# Design review of a minibinder against a Bacteroidales dihydroorotase domain protein

The target was the dihydroorotase bacterial domain-containing protein from Bacteroidales.

Target sequence: MKNKISAAFAALCLTVSPLEAQDLKTTTWSSFGVSFKAPSDITIEDDSEEGYIVSTPTYYITVQLLEGEGLKRSELASELKNIATDDEITEQSSVTEFELPQFYGVRLQGICDTEQCLYSYLLAKDESCGFYVSITYREKNDKKPEDILNSFKLEE

Starting binder sequence: DAEDLAFFAENPGYFLKIQLRRIRRLAARGGEGAEEEARRIAANFRRVRARLRERLEELRELGREDEEAAYEYRRIVEKYREVLEAQ

Modelled complex:
Amino acid sequence: MKNKISAAFAALCLTVSPLEAQDLKTTTWSSFGVSFKAPSDITIEDDSEEGYIVSTPTYYITVQLLEGEGLKRSELASELKNIATDDEITEQSSVTEFELPQFYGVRLQGICDTEQCLYSYLLAKDESCGFYVSITYREKNDKKPEDILNSFKLEE
Amino acid sequence: DAEDLAFFAENPGYFLKIQLRRIRRLAARGGEGAEEEARRIAANFRRVRARLRERLEELRELGREDEEAAYEYRRIVEKYREVLEAQ
């Protein structure tokens, strides 16, 4: 192969379709002991105490600590709506409450600039920590973002 | 294709816009705690911006042979000019 840039781009383009069918693999933000599953071809954009950011050709996933000492489960939905509005998400869905084994969660969907996005707050059930999760993706009917969000767990 | 590469290159831009706004809100609030938080966010911002620039350079190189890629490069650079030029 004579052109490394062309080969890299071709490989990325060729993996888009198979990625929609690929199994999710565990990745971990070791600074805070939280993990989730994402397509296996992730690129780590940032891995620090300030955030864990990974991307694939079709998803951009950001994880940060929730700001604000003492945020309660009852405040999650209103705070998520506030931050989504501050971030200028358009076409916002209503906030959906959900529960994972270790988290109380709220999520909403909308448009970030021109792409689909899923915003979520996850609060550990003992309220010791919480995470802000954002997933940008291309297709409105894509369910993988919800699968990624639902895979969040705390490491021991 | 150029559309897929533009999506991949562009995605960090929205995050960077949000981080820049958070830095500015903290600076306007003031105080040692807000200043320290702003510095931490700025470090993260600069790391992610370097990734955006790297991807844009790849798109620029593709644009030497592909007019759609050249168009997308210029569009993204203009769209995120403030982020790319921020100190």
């Amino acid at each position: 192969m004579k052109n490394k840039i062309s080969a890299a781009f071709a490989a990325l383009c060729l993996t888009v379709s198979p990625l929609e069918a690929q199994d999710l693999k565990t990745t971990t933000w070791s600074s805070f002991g939280v993990s989730f599953k994402a397509p296996s071809d992730i690129t780590i954009e940032d891995d620090s105490e300030e955030g864990y950011i990974v991307s694939t050709p079709t998803y951009y996933i950001t994880v940060q600590l929730l700001e604000g000492e003492g945020l309660k489960r009852s405040e999650l939905a209103s705070e998520l709506k506030n931050i989504a509005t501050d971030d200028e998400i358009t076409e916002q869905s209503s906030v959906t409450e959900f529960e994972l084994p270790q988290f109380y969660g709220v999520r909403l969907q909308g448009i970030c600039d021109t792409e689909q996005c899923l915003y979520s707050y996850l609060l550990a059930k003992d309220e010791s920590c919480g995470f802000y999760v954002s997933i940008t993706y291309r297709e409105k009917n894509d369910k993988k973002p919800e699968d990624i969000l639902n895979s969040f767990k705390l490491e021991e | 294709d150029a559309e897929d590469l533009a999506f991949f290159a562009e995605n960090p831009g929205y995050f960077l816009k949000i981080q820049l706004r958070r830095i500015r809100r903290l600076a306007a609030r003031g105080g040692e705690g807000a200043e320290e938080e702003a510095r931490r966010i700025a470090a993260n911002f600069r790391r992610v911006r370097a990734r955006l620039r790297e991807r844009l350079e790849e798109l620029r190189e593709l644009g030497r042979e592909d007019e759609e890629a050249a168009y997308e490069y210029r569009r993204i650079v203009e769209k995120y000019r403030e982020v790319l030029e921020a100190q």

All structures and binding outcomes here were predicted by computation, and none came from an assay.

## 1. F15L

Binder F15, in helix 1, rested against target I53, Y60 and T62. With F15L, predicted binding stayed about level with the starting design, which remained the current lead.

Leucine only grazed those three residues. Elsewhere, binder N11 gained a hydrogen bond to target T136 and binder F8 reached target S55, while binder F7 left target P57. The new contacts may have offset the looser fit.

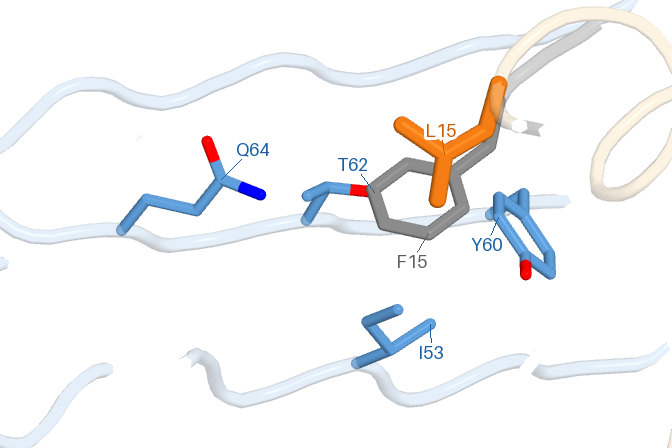
Binder mutation F15L beside target I53, Y60, T62 and Q64, with the old side chain in gray, the new one in orange and target residues in blue. Only one of the repeated predictions is pictured each time, with dashes for its possible hydrogen bonds; some don't hold up in repeat predictions, and the text doesn't count them.

## 2. R51I

Binder R51, in helix 2, formed a salt bridge with target E45. After R51I, the binder was predicted to hold the target about as tightly as the current lead did, and the mutation was set aside.

Isoleucine lay against target E45, and binder R55, which also paired with that glutamate, now packed against it too. The second arginine probably made the lost charge dispensable.

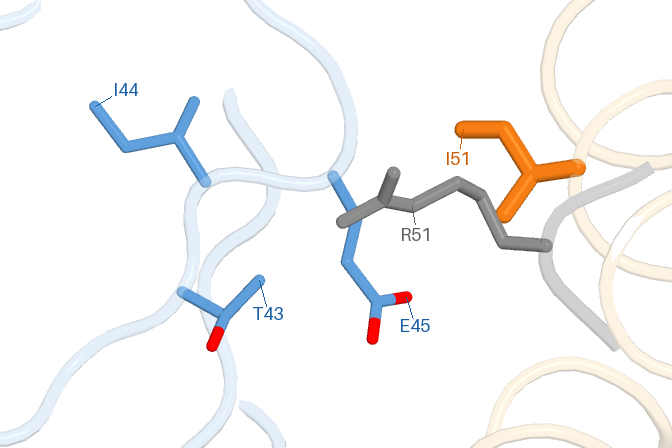
Binder mutation R51I with target T43, I44 and E45.

## 3. R55V

Binder R55, one turn further along helix 2, supplied the other salt bridge to target E45. Predicted affinity for R55V came out flat, leaving the current lead unchanged.

Valine made no lasting contact with the target. Binder F8 picked up target S55, and binder F15 lost its packing against target Y60. Together with R51I, this suggested that either arginine could be spared while the other remained.

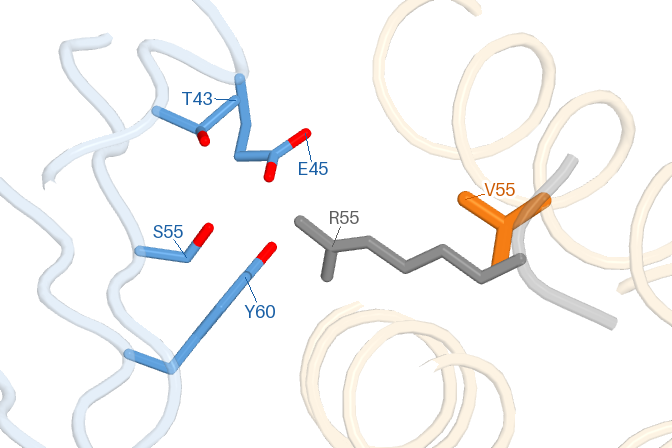
Binder mutation R55V with target T43, E45, S55 and Y60.

## 4. E58K

Binder E58, in helix 2, had no stable contact with the target. E58K was neutral for predicted binding and was not carried forward.

Lysine found no partner either. Although the binding site was rich in acidic residues, this charge reversal probably sat too far from them to matter.

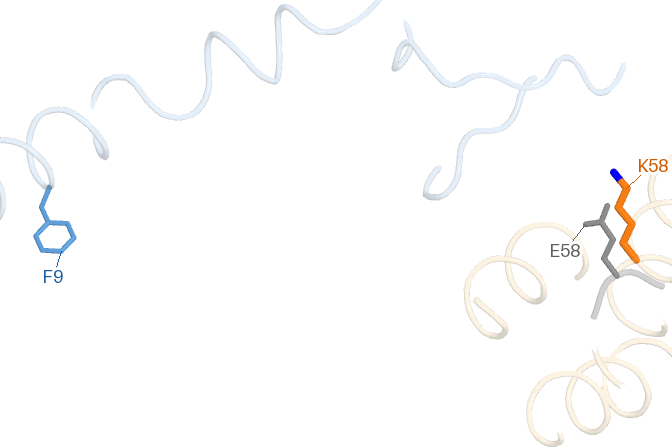
Binder mutation E58K, drawn with target F9.

## 5. I18S

Binder I18, in helix 1, leaned on target D87. Once I18S was made, the modelled interaction was about as strong as in the current lead, which stayed in place.

Serine formed a hydrogen bond to target D87, but binder R22 lost its salt bridge to the same aspartate. One polar contact may simply have been traded for another.

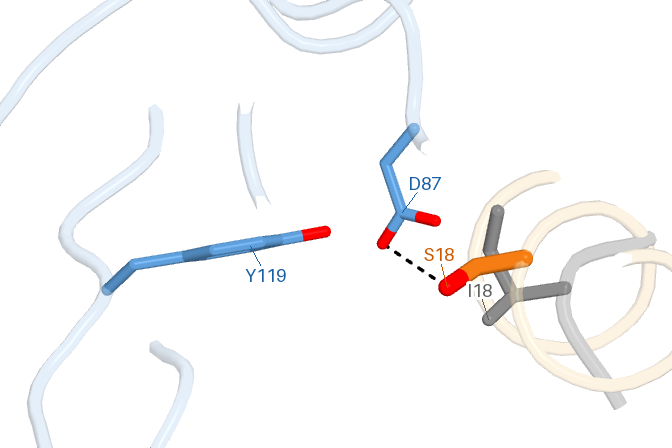
Binder mutation I18S with target D87 and Y119.

## 6. N11A

Binder N11, in helix 1, sat against target Y60. With N11A, predicted binding rose by a large margin, and this mutant became the current lead.

Alanine kept the contact with target Y60. Nearby, binder F7 gained packing against target Y59 and T136, and binder F8 against target S55. A methyl group can meet an aromatic ring without burying a polar amide, and alanine also favors a helix more than asparagine does. The smaller residue probably let this stretch of helix 1 settle more snugly onto the target's strands.

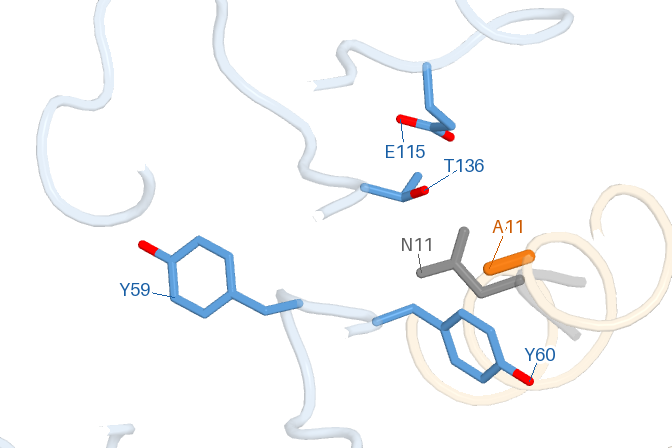
Binder mutation N11A with target Y59, Y60, E115 and T136.

## 7. F8I

In the current lead, which now carried N11A, binder F8 in helix 1 touched target S55, T56 and P57. After F8I, the binder was expected to grip the target more tightly, and N11A+F8I became the current lead.

Isoleucine kept target T56 and P57, gave up S55 and added nothing, so the contacts alone did not explain the gain. A compact hydrophobic side chain may have been easier to accommodate than a ring where the target's strand runs into a loop.

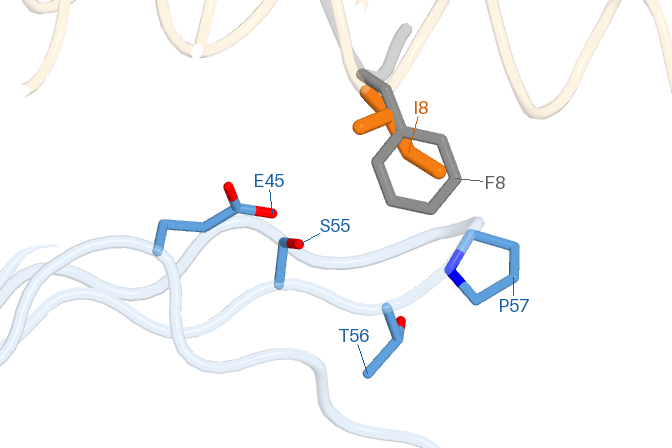
Binder mutation F8I with target E45, S55, T56 and P57.

## 8. N44L

Binder N44, in helix 2, made a hydrogen bond to target D46. Predicted affinity for N44L came out higher, and the mutation joined N11A+F8I in the current lead.

Leucine gave up the hydrogen bond and packed against target D46, E50 and Q64. Even acidic and amide side chains have carbon stems on which a nonpolar group can rest. That broader contact, perhaps helped by leucine's preference for helices, seems to have outweighed a hydrogen bond for which water could compete.

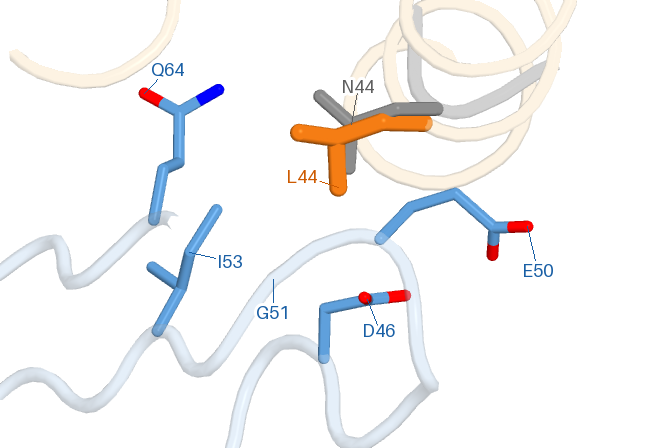
Binder mutation N44L with target D46, E50, G51, I53 and Q64.

## 9. A11G

Binder A11, in helix 1, placed its methyl group against target Y60. A11G was unfavorable for predicted binding, so the current lead kept alanine.

Glycine hardly reached target Y60. Binder F7 also lost that tyrosine and binder I8 lost target T56, and a salt bridge gained between binder K17 and target D113 apparently did not compensate. Smallness alone was therefore unlikely to explain the success of N11A. Alanine probably fitted where asparagine was too bulky or polar, whereas glycine left a gap and made the helix more flexible.

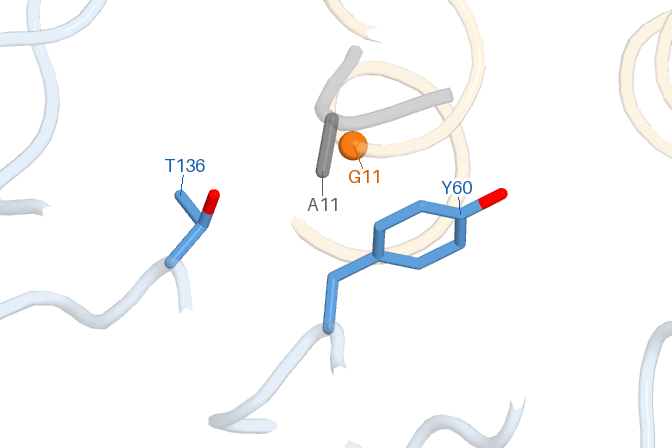
Binder mutation A11G with target Y60 and T136.

## 10. R21H

Binder R21, in helix 1, formed a salt bridge with E88 in a target loop. With R21H in place, the computed interaction held at about the strength of the current lead, and the mutation was not adopted.

The shorter, mostly uncharged histidine only brushed target E88. Binder K17 took up a salt bridge with that glutamate, which likely covered the loss.

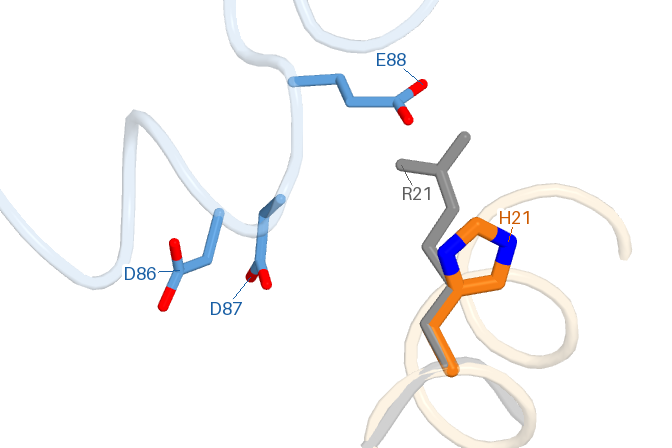
Binder mutation R21H with target D86, D87 and E88.

## 11. Y14F

Binder Y14, in helix 1, hydrogen-bonded to the backbone of target D87 and lay against target C112 and D113. Predicted binding stayed put with Y14F, and the current lead retained tyrosine.

Phenylalanine lost the hydrogen bond, kept both packing contacts and added target I89. Either the hydroxyl contributed little, or the extra nonpolar contact made up for it.

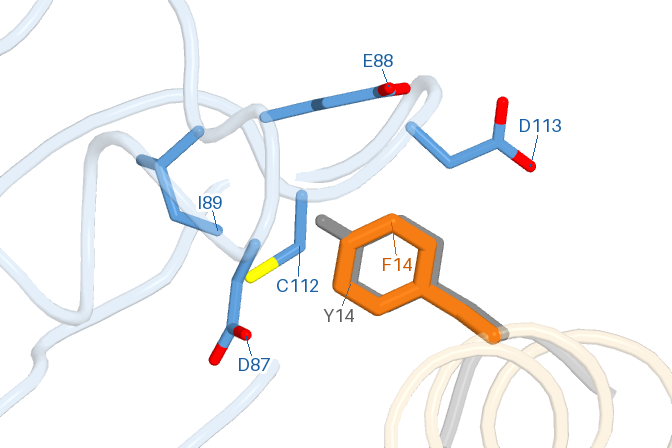
Binder mutation Y14F with target D87, E88, I89, C112 and D113.

## 12. E10N

Binder E10, in helix 1, held its negative charge close to that of target D113. After E10N, the modelled binder held on about as firmly as the current lead, so the mutation was left out.

Asparagine replaced the like-charge pairing with a hydrogen bond to target D113, and binder K79 gained packing there. However, binder I8 slipped off target T56 and binder R22 stopped packing against target Y132. These changes may have cancelled, or the original repulsion may have been mild.

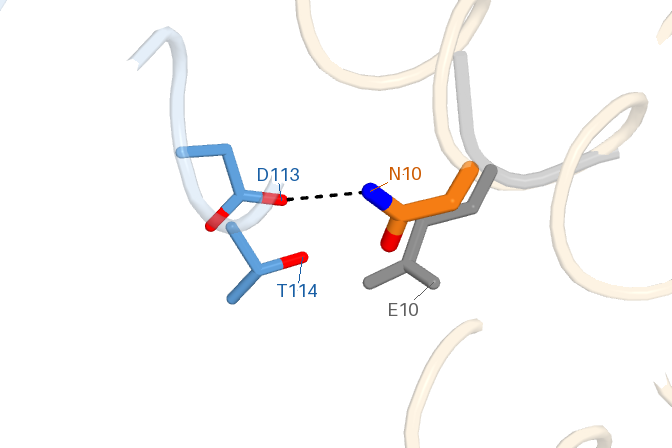
Binder mutation E10N with target D113 and T114.

## 13. A43R

Binder A43, in helix 2, made only glancing contact with target E50. Computed affinity for A43R was essentially flat, and the current lead stood.

Arginine packed against target E50 and formed a salt bridge with it. Binder R47 already paired with that glutamate in the current lead, so a second positive charge may have only repaid the cost of ordering a long side chain and removing its water.

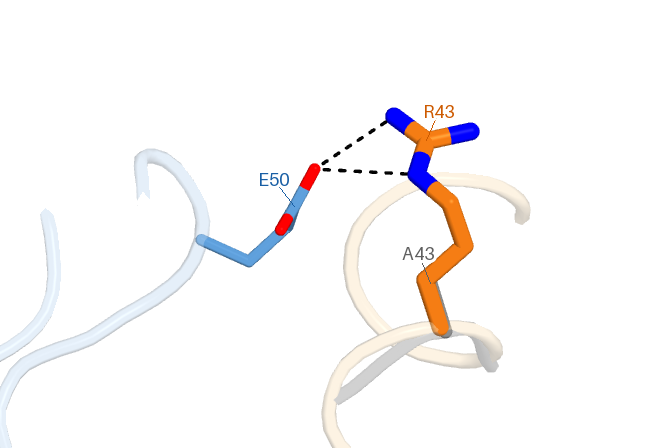
Binder mutation A43R with target E50.

## 14. D4G

Binder D4, near the start of helix 1, touched target P57 and formed a salt bridge with target R138. D4G was predicted to be neutral for binding, and the current lead kept aspartate.

Glycine lost the salt bridge and scarcely met target P57. The backbone hydrogen bond between binder E3 and target R138 also disappeared, as did the contact of binder I8 with target T56. The contacts did not explain why these losses were tolerated, though interactions at a helix end may be loose to begin with.

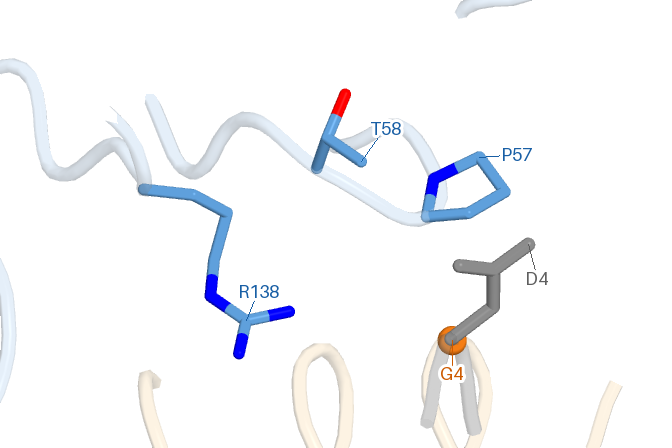
Binder mutation D4G with target P57, T58 and R138.

## 15. D4L

This mutant put leucine in place of the same binder D4, the partner of target P57 and R138. Once D4L was made, the predicted interaction was preserved at about the level of the current lead, and the mutation was not kept.

Leucine merely skimmed target P57, T58 and R138. Binder E3 exchanged its backbone hydrogen bond to target R138 for a salt bridge, while binder F7 lost target Y60 and binder I8 lost target T56. Since aspartate, glycine and leucine fared alike, binder position 4 probably contributed little.

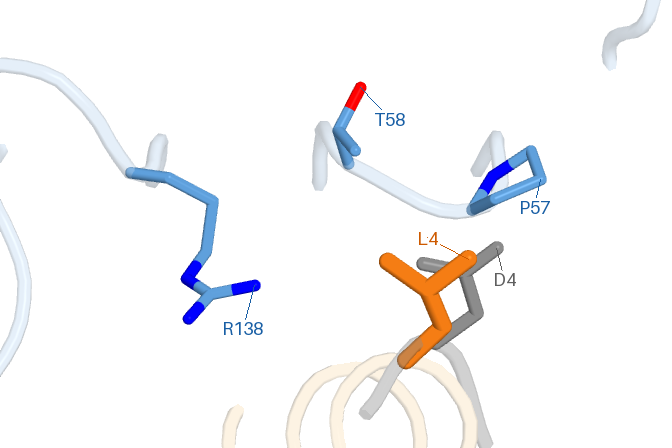
Binder mutation D4L with target P57, T58 and R138.

## The final design and what the predictions favored

The best design was N11A+F8I+N44L. It was predicted to bind far better than the starting design, and its interface was modelled with confidence.

Final binder sequence: DAEDLAFIAEAPGYFLKIQLRRIRRLAARGGEGAEEEARRIAALFRRVRARLRERLEELRELGREDEEAAYEYRRIVEKYREVLEAQ

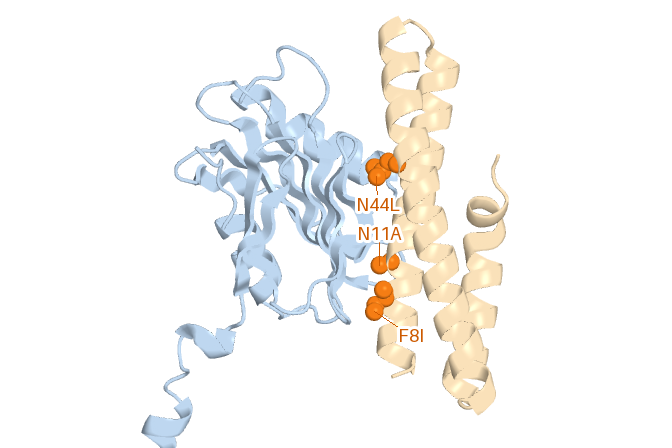
The whole final complex, with the target in pale blue, the binder in pale orange and the side chains changed by N11A+F8I+N44L as orange spheres.

The predictions favored well-fitted nonpolar side chains at three binder positions, each established by a single mutation. Position 11, against target Y60, did best with alanine and gave the largest gain. Position 8, against target T56 and P57, preferred isoleucine to phenylalanine. Position 44, across target D46, E50 and Q64, preferred leucine to asparagine.

Binder F7 appeared to anchor helix 1, lying across target P57 to Y60, E115 and T136 to R138. Binder P12 also met target Y60, binder R47 bridged target D46 and E50, and binder K79 and Y80 in helix 3 engaged target D113. None of these was mutated, so the case for keeping them rested on modelled contacts alone. Binder position 14 accepted either tyrosine or phenylalanine, position 15 tolerated leucine, and position 18 tolerated serine.

Individual charges offered little leverage despite the acidic site. Removing a salt bridge at binder position 4, 21, 51 or 55, adding one at 43, or relieving a like-charge pairing at 10 left predicted binding about the same. Neighboring residues often seemed to provide cover, so removing several charges together might not be tolerated. Overall, the predictions favored close nonpolar packing over extra polar contacts, and argued against glycine or asparagine at binder position 11, phenylalanine at 8 and asparagine at 44.